Client: How does a nanobody grip a helical surface where acidic side chains lie beside greasy and polar ones? Covering the greasy part must risk burying a charge without a partner.

Consultant: That is the problem at this site on a bacteriocin immunity protein from Lactobacillales. The structures here are models, so every effect on binding is a prediction, not a measurement.

Client: Here is the target: MMESQKAEEMMDQISQAYGDKEIQELPEVQKFLLVNAQLLEKTEACGLVATKICKEIALYAFSHQRSFPKALGELHSQLKHEAMKYDATAMAAILLPVWF

And the starting nanobody: QVQLVESGGGLVQAGDSLRLSCAASGLTLSDYNMGWFRQAPGREREFVASIRKSGRTLYGTDSVKGRFAISRDNAKNTMYLQMNSLKPEDTAVYYCAALGILTIGYDALYWGQGTQVTVSS

A model of the two together, with the target as the first chain:
Amino acid sequence: MMESQKAEEMMDQISQAYGDKEIQELPEVQKFLLVNAQLLEKTEACGLVATKICKEIALYAFSHQRSFPKALGELHSQLKHEAMKYDATAMAAILLPVWF
Amino acid sequence: QVQLVESGGGLVQAGDSLRLSCAASGLTLSDYNMGWFRQAPGREREFVASIRKSGRTLYGTDSVKGRFAISRDNAKNTMYLQMNSLKPEDTAVYYCAALGILTIGYDALYWGQGTQVTVSS
């Protein structure tokens, strides 16, 4: 897949999570999705963006066990392989807690 | 002055096809991500389909993806939504929009006024 095509696919994945009804009620989640969408548009740095988003999702999941949005889990699943390719040494920081 | 004008709506029978058009003035469609949204009475506006500047398309649900096709004609500065195998649940006001980075409507820059689609059983 061409790098620009990968960036567009990733933007679509971020957009679908951003539009999720549950996520629409969570301003802090919307904020980190939007900031990273802007970074992706500017740089097309798919690995960096996937890593940043997966780290934010993992942190959110740790603090919100009972209220974790399904759409964030889906987004994490979509991005984790790209994130792991970019920075394999950060695996613990981007994995979801074992209780999910 | 930016204006988006939808057309092509109407009353049809289940199983019929319709093609909606969104004619733009005051902006060049190929410079924007563009989208179609719909709102049924008593429901929230929902994402139907989008087309990025690059031509990459995105659809809101599996049901729509198999039946609807978004396209554009840059020479006519017009976007289309081909709707096939229409169902009563497709009854809604359909809106076109010029979008920002996220193709979900909450970051829409411009909206059309809508065109009614009614599908009878």

Where do they meet?

Consultant: Numbering runs sequentially along each chain, not by an antibody scheme. In the binder's CDR2 loop, Arg52 and Arg56 form salt bridges with target Asp12, Leu58 rests against that aspartate, and Ser54 hydrogen-bonds to target Glu8. In CDR3, Ile101 meets target Ala37, Gln38 and Glu41, Leu102 meets target Ser15 and Tyr18, Ile104 touches target Ser15, and Tyr106 touches target Gln24. Every swap is in the binder, and each variant is built on and compared with the running best, initially this design.

Client: What happens with isoleucine 104 to leucine?

Consultant: The swap is predicted to be tolerated, ranking about level. Leucine keeps the contact with target Ser15 and adds Gln16, while binder Thr103 gains a hydrogen bond to target Asp12. However, binder Arg52 leaves target Met11 and Tyr106 leaves target Gln24. Gains and losses may cancel, and the starting design stays.

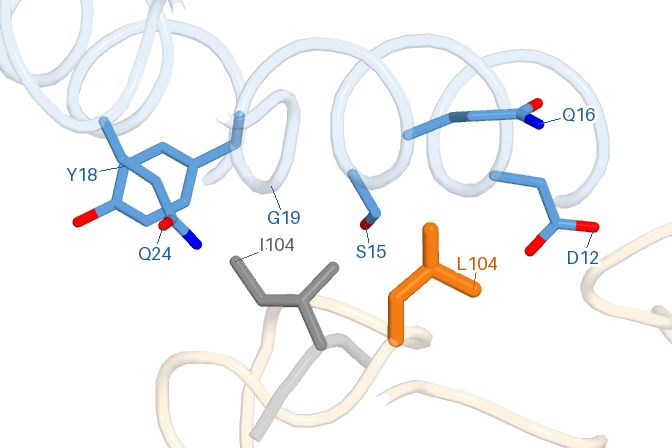
Isoleucine 104 to leucine near target Ser15 and Gln16, with the old side chain gray, the new one orange and target residues blue. Each close-up shows one of several predicted models, with close polar atoms joined by dashes; a bond that most other predictions lack is treated as absent in the text.

Client: And leucine 58 to glutamate with tyrosine 106 to valine?

Consultant: That variant ranks lower. The old residues touch target Asp12 and Gln24 respectively, but the variant has no reliable placement, so its contacts are unknown. Glutamate beside Asp12 could be repelled, though either swap may be responsible.

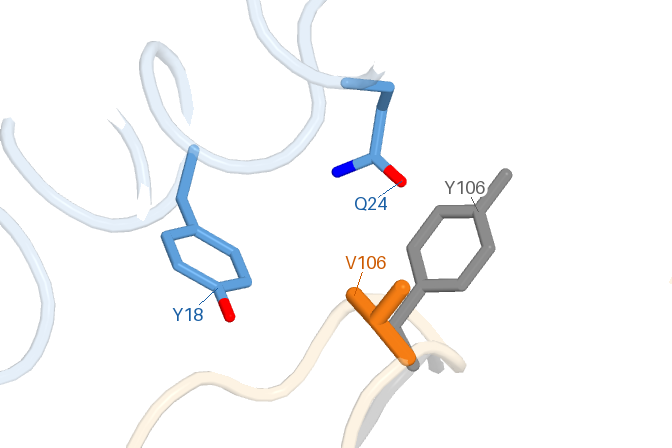
Tyrosine 106 to valine, with target Tyr18 and Gln24.

Client: What about serine 54 to asparagine plus threonine 57 to lysine, both in CDR2?

Consultant: Computed binding goes down. Ser54 hydrogen-bonds to target Glu8, whereas Thr57 has no consistent partner. The new arrangement is uncertain. Asparagine's longer reach might spoil that bond, but the lysine's effect cannot be separated from it.

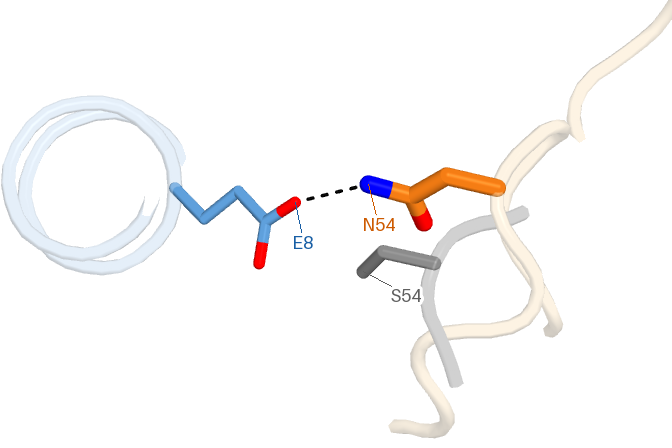
Serine 54 to asparagine, beside target Glu8.

Client: Take lysine 53 to arginine with isoleucine 104 to methionine.

Consultant: Predicted affinity increases, and this becomes the running best. Lys53 has no lasting target contact, while Arg53 forms a salt bridge with target Glu41, plausibly helped by its longer, broader charged end. Flexible Met104 lies against target Ser15 and Gln16, where isoleucine reaches only Ser15. Leucine makes those same contacts without a net gain, which hints at the arginine, but neither swap is isolated.

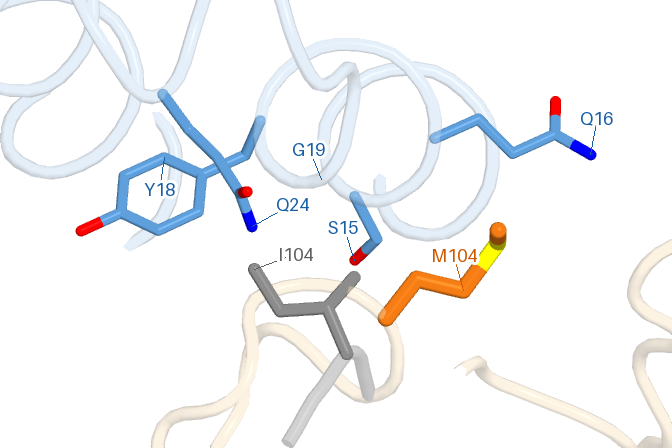
Isoleucine 104 to methionine, with target Ser15, Gln16 and Tyr18.

Client: With those carried forward, how does arginine 56 to glutamate fare?

Consultant: It is predicted to be severely damaging. Arg56 lies against target Glu8 and pairs with Asp12. The variant cannot be placed with confidence, but reversing the charge would remove a salt bridge and bring an acid toward other acids.

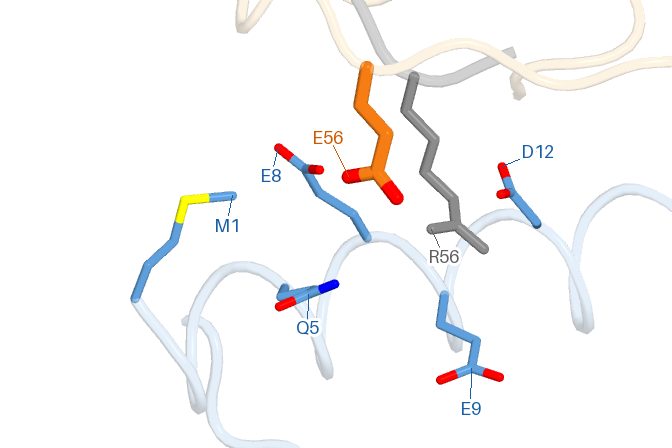
Arginine 56 to glutamate, near target Glu8, Glu9 and Asp12.

Client: And arginine 52 to serine?

Consultant: The calculation disfavors it. Arg52 also touches target Glu8 and forms a salt bridge with Asp12. No dependable geometry emerges for serine, which is neutral and probably too short to substitute. Apparently the remaining Arg56 does not make up the loss.

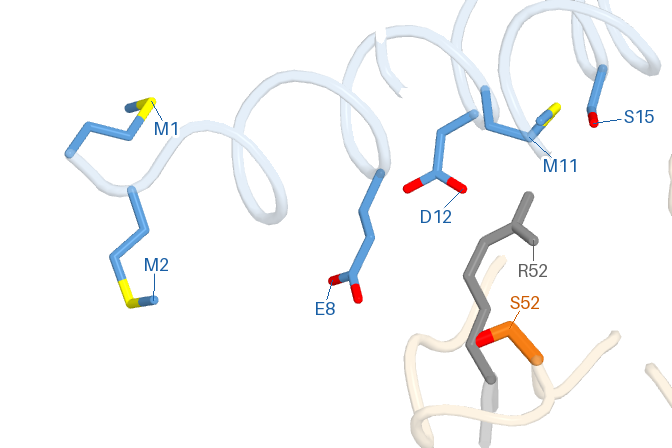
Arginine 52 to serine, with target Glu8, Met11 and Asp12.

Client: In CDR3, what about leucine 102 to tyrosine and glycine 105 to tyrosine?

Consultant: Computed binding goes down sharply. In the running best, Leu102 nestles against target Ser15, Tyr18 and Leu34, while Gly105 has no regular contact. The variant's position is unresolved. A ring may crowd the leucine's space, or replacing glycine may strain the loop.

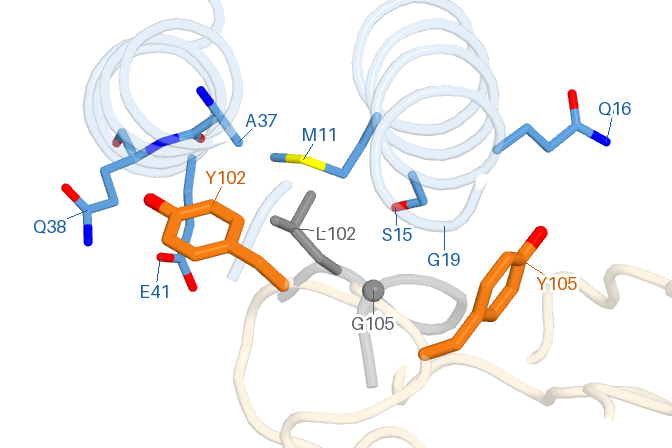
Leucine 102 and glycine 105 to tyrosine, laid onto the earlier design's pose near target Ser15, Gln16 and Ala37.

Client: How about arginine 56 to isoleucine?

Consultant: It ranks lower, with no trustworthy model of the complex. Isoleucine offers a greasy surface but cannot reproduce the salt bridge to target Asp12. The drop is smaller than with glutamate, which suggests that losing the positive charge is costly and reversing it costlier.

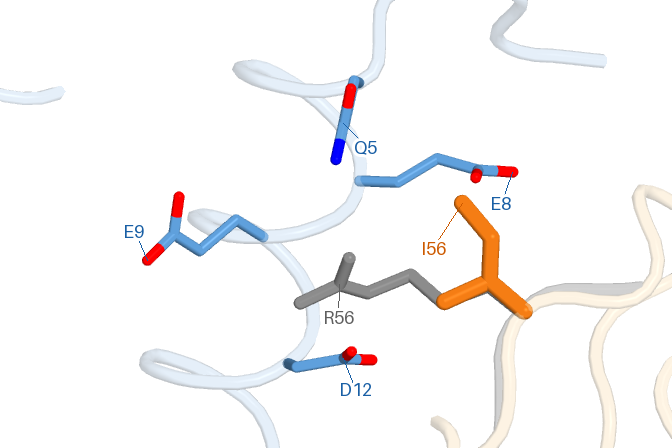
Arginine 56 to isoleucine, overlaid on the earlier design's pose with target Glu8, Glu9 and Asp12.

Client: And arginine 53 to tyrosine?

Consultant: Predicted affinity decreases. Arg53 pairs with target Glu41, and where tyrosine would sit is unclear. Its hydroxyl can donate a hydrogen bond but brings no positive charge, so the result fits a useful salt bridge in this running best.

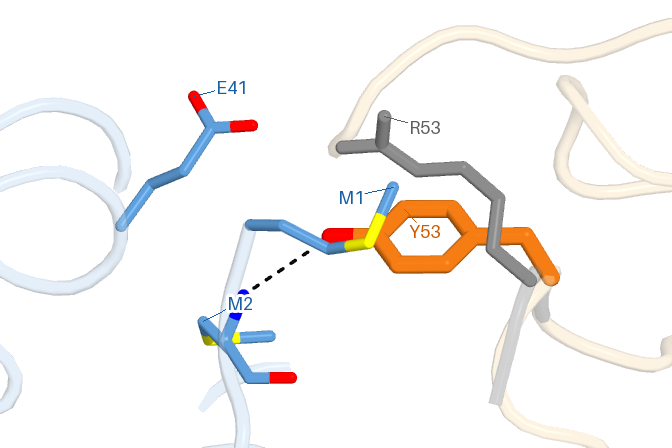
Arginine 53 to tyrosine, with target Met1, Met2 and Glu41.

Client: Suppose we combine leucine 58 to glutamate with methionine 104 to glycine.

Consultant: The pair is strongly disfavored by the calculation. Leu58 only grazes target Asp12, and Met104 covers target Ser15 and Gln16. The variant finds no convincing fit. Charge repulsion at 58 and lost packing at 104 are both possible causes, and this pair cannot distinguish them.

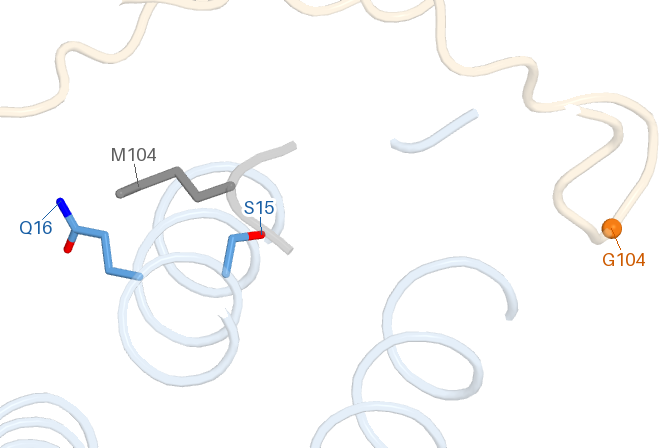
Methionine 104 to glycine, superimposed on the earlier design's pose beside target Ser15 and Gln16.

Client: What of leucine 58 to isoleucine with glycine 105 to proline?

Consultant: That ranks far lower, and its docking is uncertain. The old contacts explain little, since Leu58 just brushes target Asp12 and Gly105 has no stable partner. Proline restricts the backbone and could distort CDR3, though isoleucine's branching near the backbone might also matter.

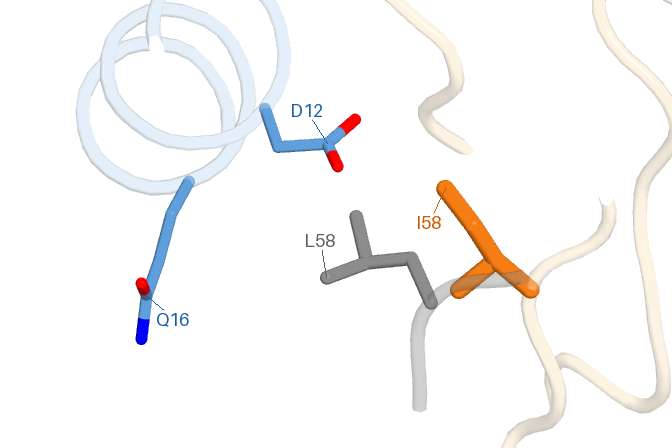
Leucine 58 to isoleucine, near target Asp12 and Gln16.

Client: And leucine 102 to phenylalanine with methionine 104 to tyrosine?

Consultant: Computed binding goes down. Rigid rings replace the leucine against target Ser15, Tyr18 and Leu34 and the methionine against Ser15 and Gln16. Their contacts cannot be established. Phenylalanine is still greasy, so size or shape may be the difficulty, at either position.

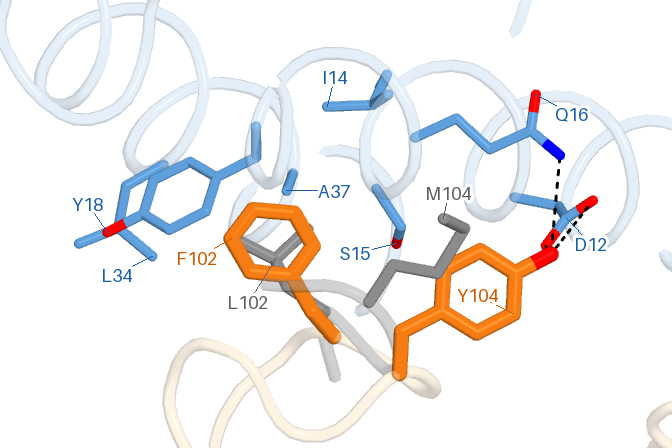
Leucine 102 to phenylalanine and methionine 104 to tyrosine, with target Ser15, Gln16, Tyr18 and Leu34.

Client: How do arginine 53 to threonine and leucine 102 to serine do together?

Consultant: They are predicted to be very damaging, and no clear binding mode appears. These short, polar side chains would likely give up both the salt bridge to target Glu41 and the leucine's packing around target Tyr18 and Leu34. Each loss could contribute.

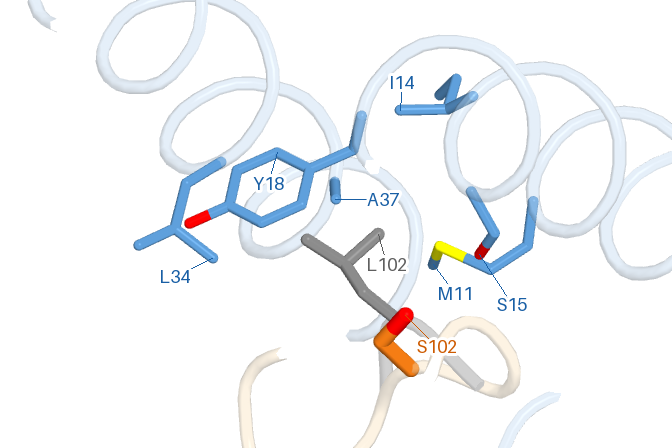
Leucine 102 to serine, placed on the earlier design's pose near target Ser15, Tyr18 and Leu34.

Client: What about leucine 102 to asparagine alone?

Consultant: Predicted affinity decreases steeply. The variant has no reliable orientation, but this single swap shows that the position matters. Asparagine is near leucine's size, yet its amide would shed water to lie against target Tyr18 and Leu34, probably without good replacement hydrogen bonds. That suggests a need for nonpolar packing.

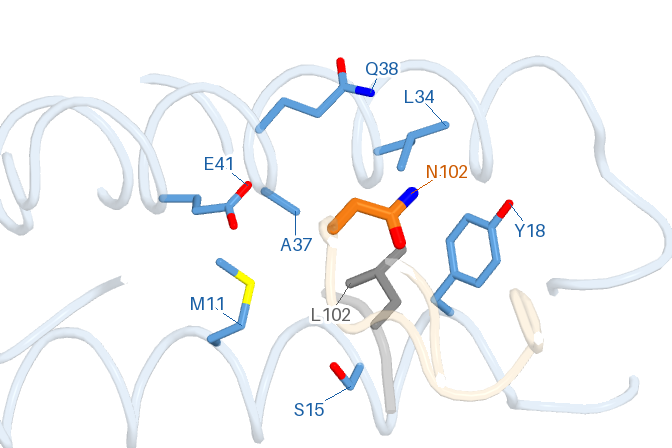
Leucine 102 to asparagine, set on the earlier design's pose with target Tyr18, Leu34 and Ala37.

Client: Consider threonine 103 to leucine with tyrosine 106 to serine.

Consultant: The calculation favors this variant, making it the running best. Thr103 only skims target Asp12 and Ser15, whereas Leu103 settles against Ser15. Ser106 gives up the tyrosine's contact with target Gly19. Elsewhere, binder Arg52 gains a hydrogen bond to target Ser15, Leu58 reaches target Gln16, and Leu102 reaches target Ile14. More nonpolar surface at 103 and less bulk at 106 may let the loops seat better, but neither earns the credit alone.

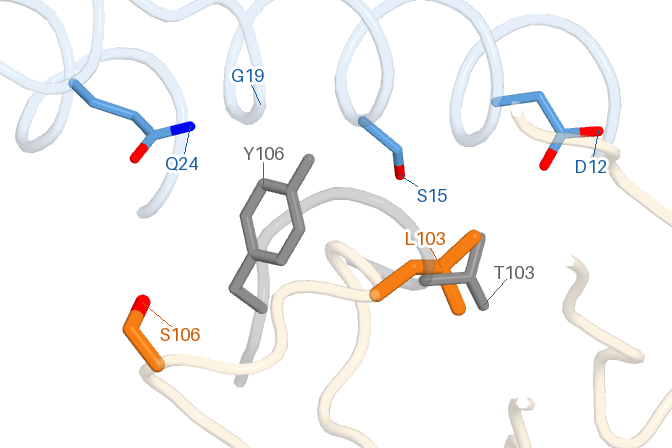
Threonine 103 to leucine and tyrosine 106 to serine, with target Asp12, Ser15 and Gly19.

Client: Keeping those, what about arginine 52 to valine and leucine 102 to threonine?

Consultant: The variant ranks much lower. Arg52 now touches target Met11, pairs with Asp12 and hydrogen-bonds to Ser15, while Leu102 contacts target Ile14, Ser15, Tyr18, Leu34 and Ala37. The replacements have no firm placement. Valine cannot make those polar bonds, and threonine offers less greasy surface, so both may contribute.

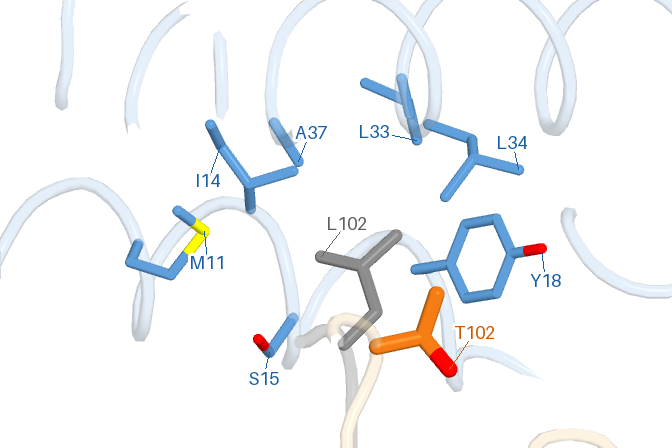
Leucine 102 to threonine, laid over the earlier design's pose among target Ile14, Tyr18, Leu34 and Ala37.

Client: And arginine 52 to glutamate with isoleucine 101 to phenylalanine?

Consultant: Computed binding goes down markedly, and the complex is poorly defined. Glutamate would confront target Asp12 with a like charge in place of a salt bridge. Phenylalanine might also fit badly where Ile101 meets target Ala37, Gln38 and Glu41, but its own effect is unknown.

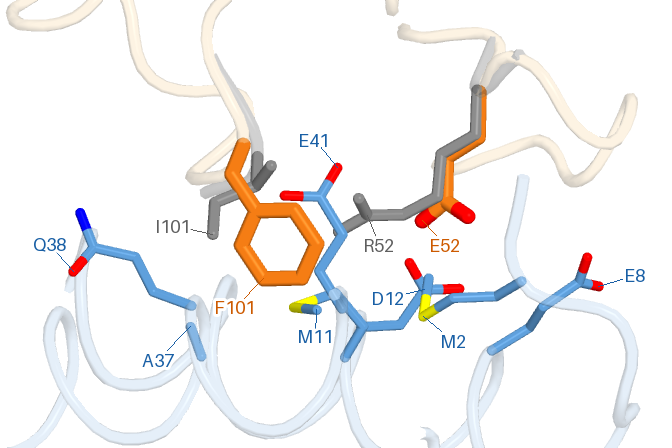
Isoleucine 101 to phenylalanine and arginine 52 to glutamate, mapped onto the earlier design's pose with target Asp12, Ala37, Gln38 and Glu41.

Client: What does methionine 104 to glycine do by itself?

Consultant: It is predicted to be advantageous and becomes the running best. In the preceding design, Met104 lies against target Tyr18, Gly19 and Gln24, while glycine scarcely meets Tyr18. Yet binder Leu58 gains contact with target Asp12, Ile101 with target Leu34, and Leu102 with target Leu33. Removing bulk or freeing the backbone may let these neighbors settle closer. The earlier variant with this glycine also carries Glu58 and has different residues at 103 and 106, so its setback cannot simply be blamed on glycine.

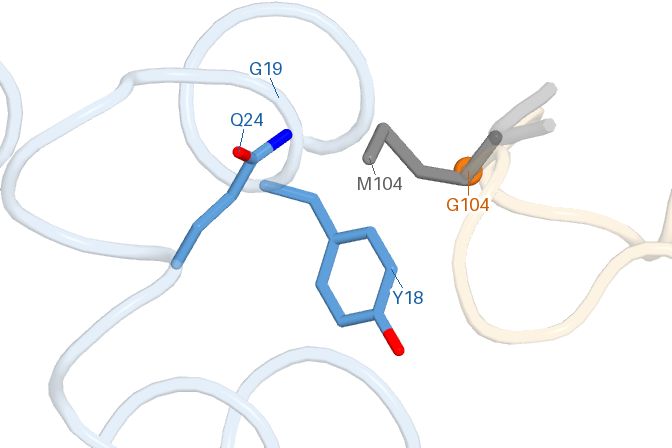
Methionine 104 to glycine, with target Tyr18, Gly19 and Gln24.

Client: From there, how about leucine 29 to isoleucine and serine 106 to proline?

Consultant: Predicted affinity decreases greatly. Position 29, in CDR1, makes no steady target contact with either residue. Ser106 lightly touches target Gln30, whereas Pro106 rests on Gln24. Binder Ile101 gains target Glu41, but Leu102 loses target Leu33. Proline may reshape CDR3, although these contacts hardly explain so large a drop, and an indirect effect from 29 remains possible.

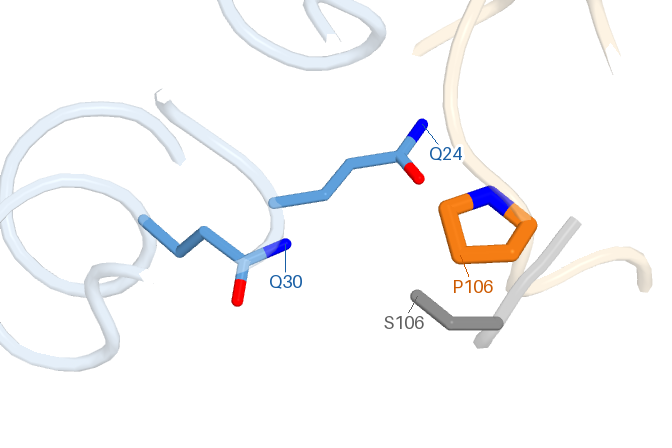
Serine 106 to proline, with target Gln24 and Gln30.

Client: Which design comes out best overall?

Consultant: The one carrying lysine 53 to arginine, threonine 103 to leucine, isoleucine 104 to glycine by way of methionine, and tyrosine 106 to serine. It ranks far higher than the start, with moderate confidence in the modeled interface.

Its sequence is: QVQLVESGGGLVQAGDSLRLSCAASGLTLSDYNMGWFRQAPGREREFVASIRRSGRTLYGTDSVKGRFAISRDNAKNTMYLQMNSLKPEDTAVYYCAALGILLGGSDALYWGQGTQVTVSS

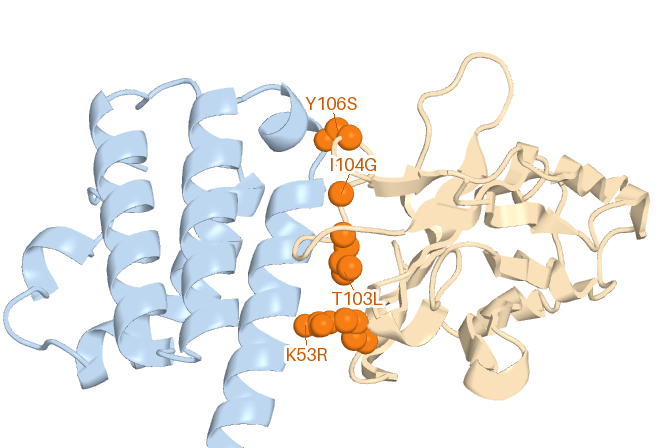
The whole final complex, with the target pale blue, the binder pale orange and side chains that differ from the start as orange spheres.

Client: So what does this target want from a binder?

Consultant: The predictions favor positive charge in CDR2 and aliphatic packing in CDR3. Binder Arg52 and Arg56 both pair with target Asp12, supported by Ser54 hydrogen-bonding to target Glu8 and Leu58 lying on target Asp12 and Gln16. Arginine is preferred to tyrosine at 53, although its bridge to target Glu41 is not among the final contacts.

Binder Leu102 is the nonpolar center, touching target Ile14, Ser15, Tyr18, Leu33, Leu34 and Ala37. Beside it, Ile101 covers target Leu34, Ala37 and Gln38, Leu103 rests on target Ser15, and Asp107 hydrogen-bonds to target Tyr18. In this loop, small residues at 104 and 106 are favored, perhaps because they give the others room.

The predictions argue against losing either arginine at 52 or 56, putting an acid at 56, or making 102 polar. Acids at 52 or 58, rings at 101, 102, 104 or 105, and prolines at 105 or 106 also look risky, though that evidence comes only from paired swaps.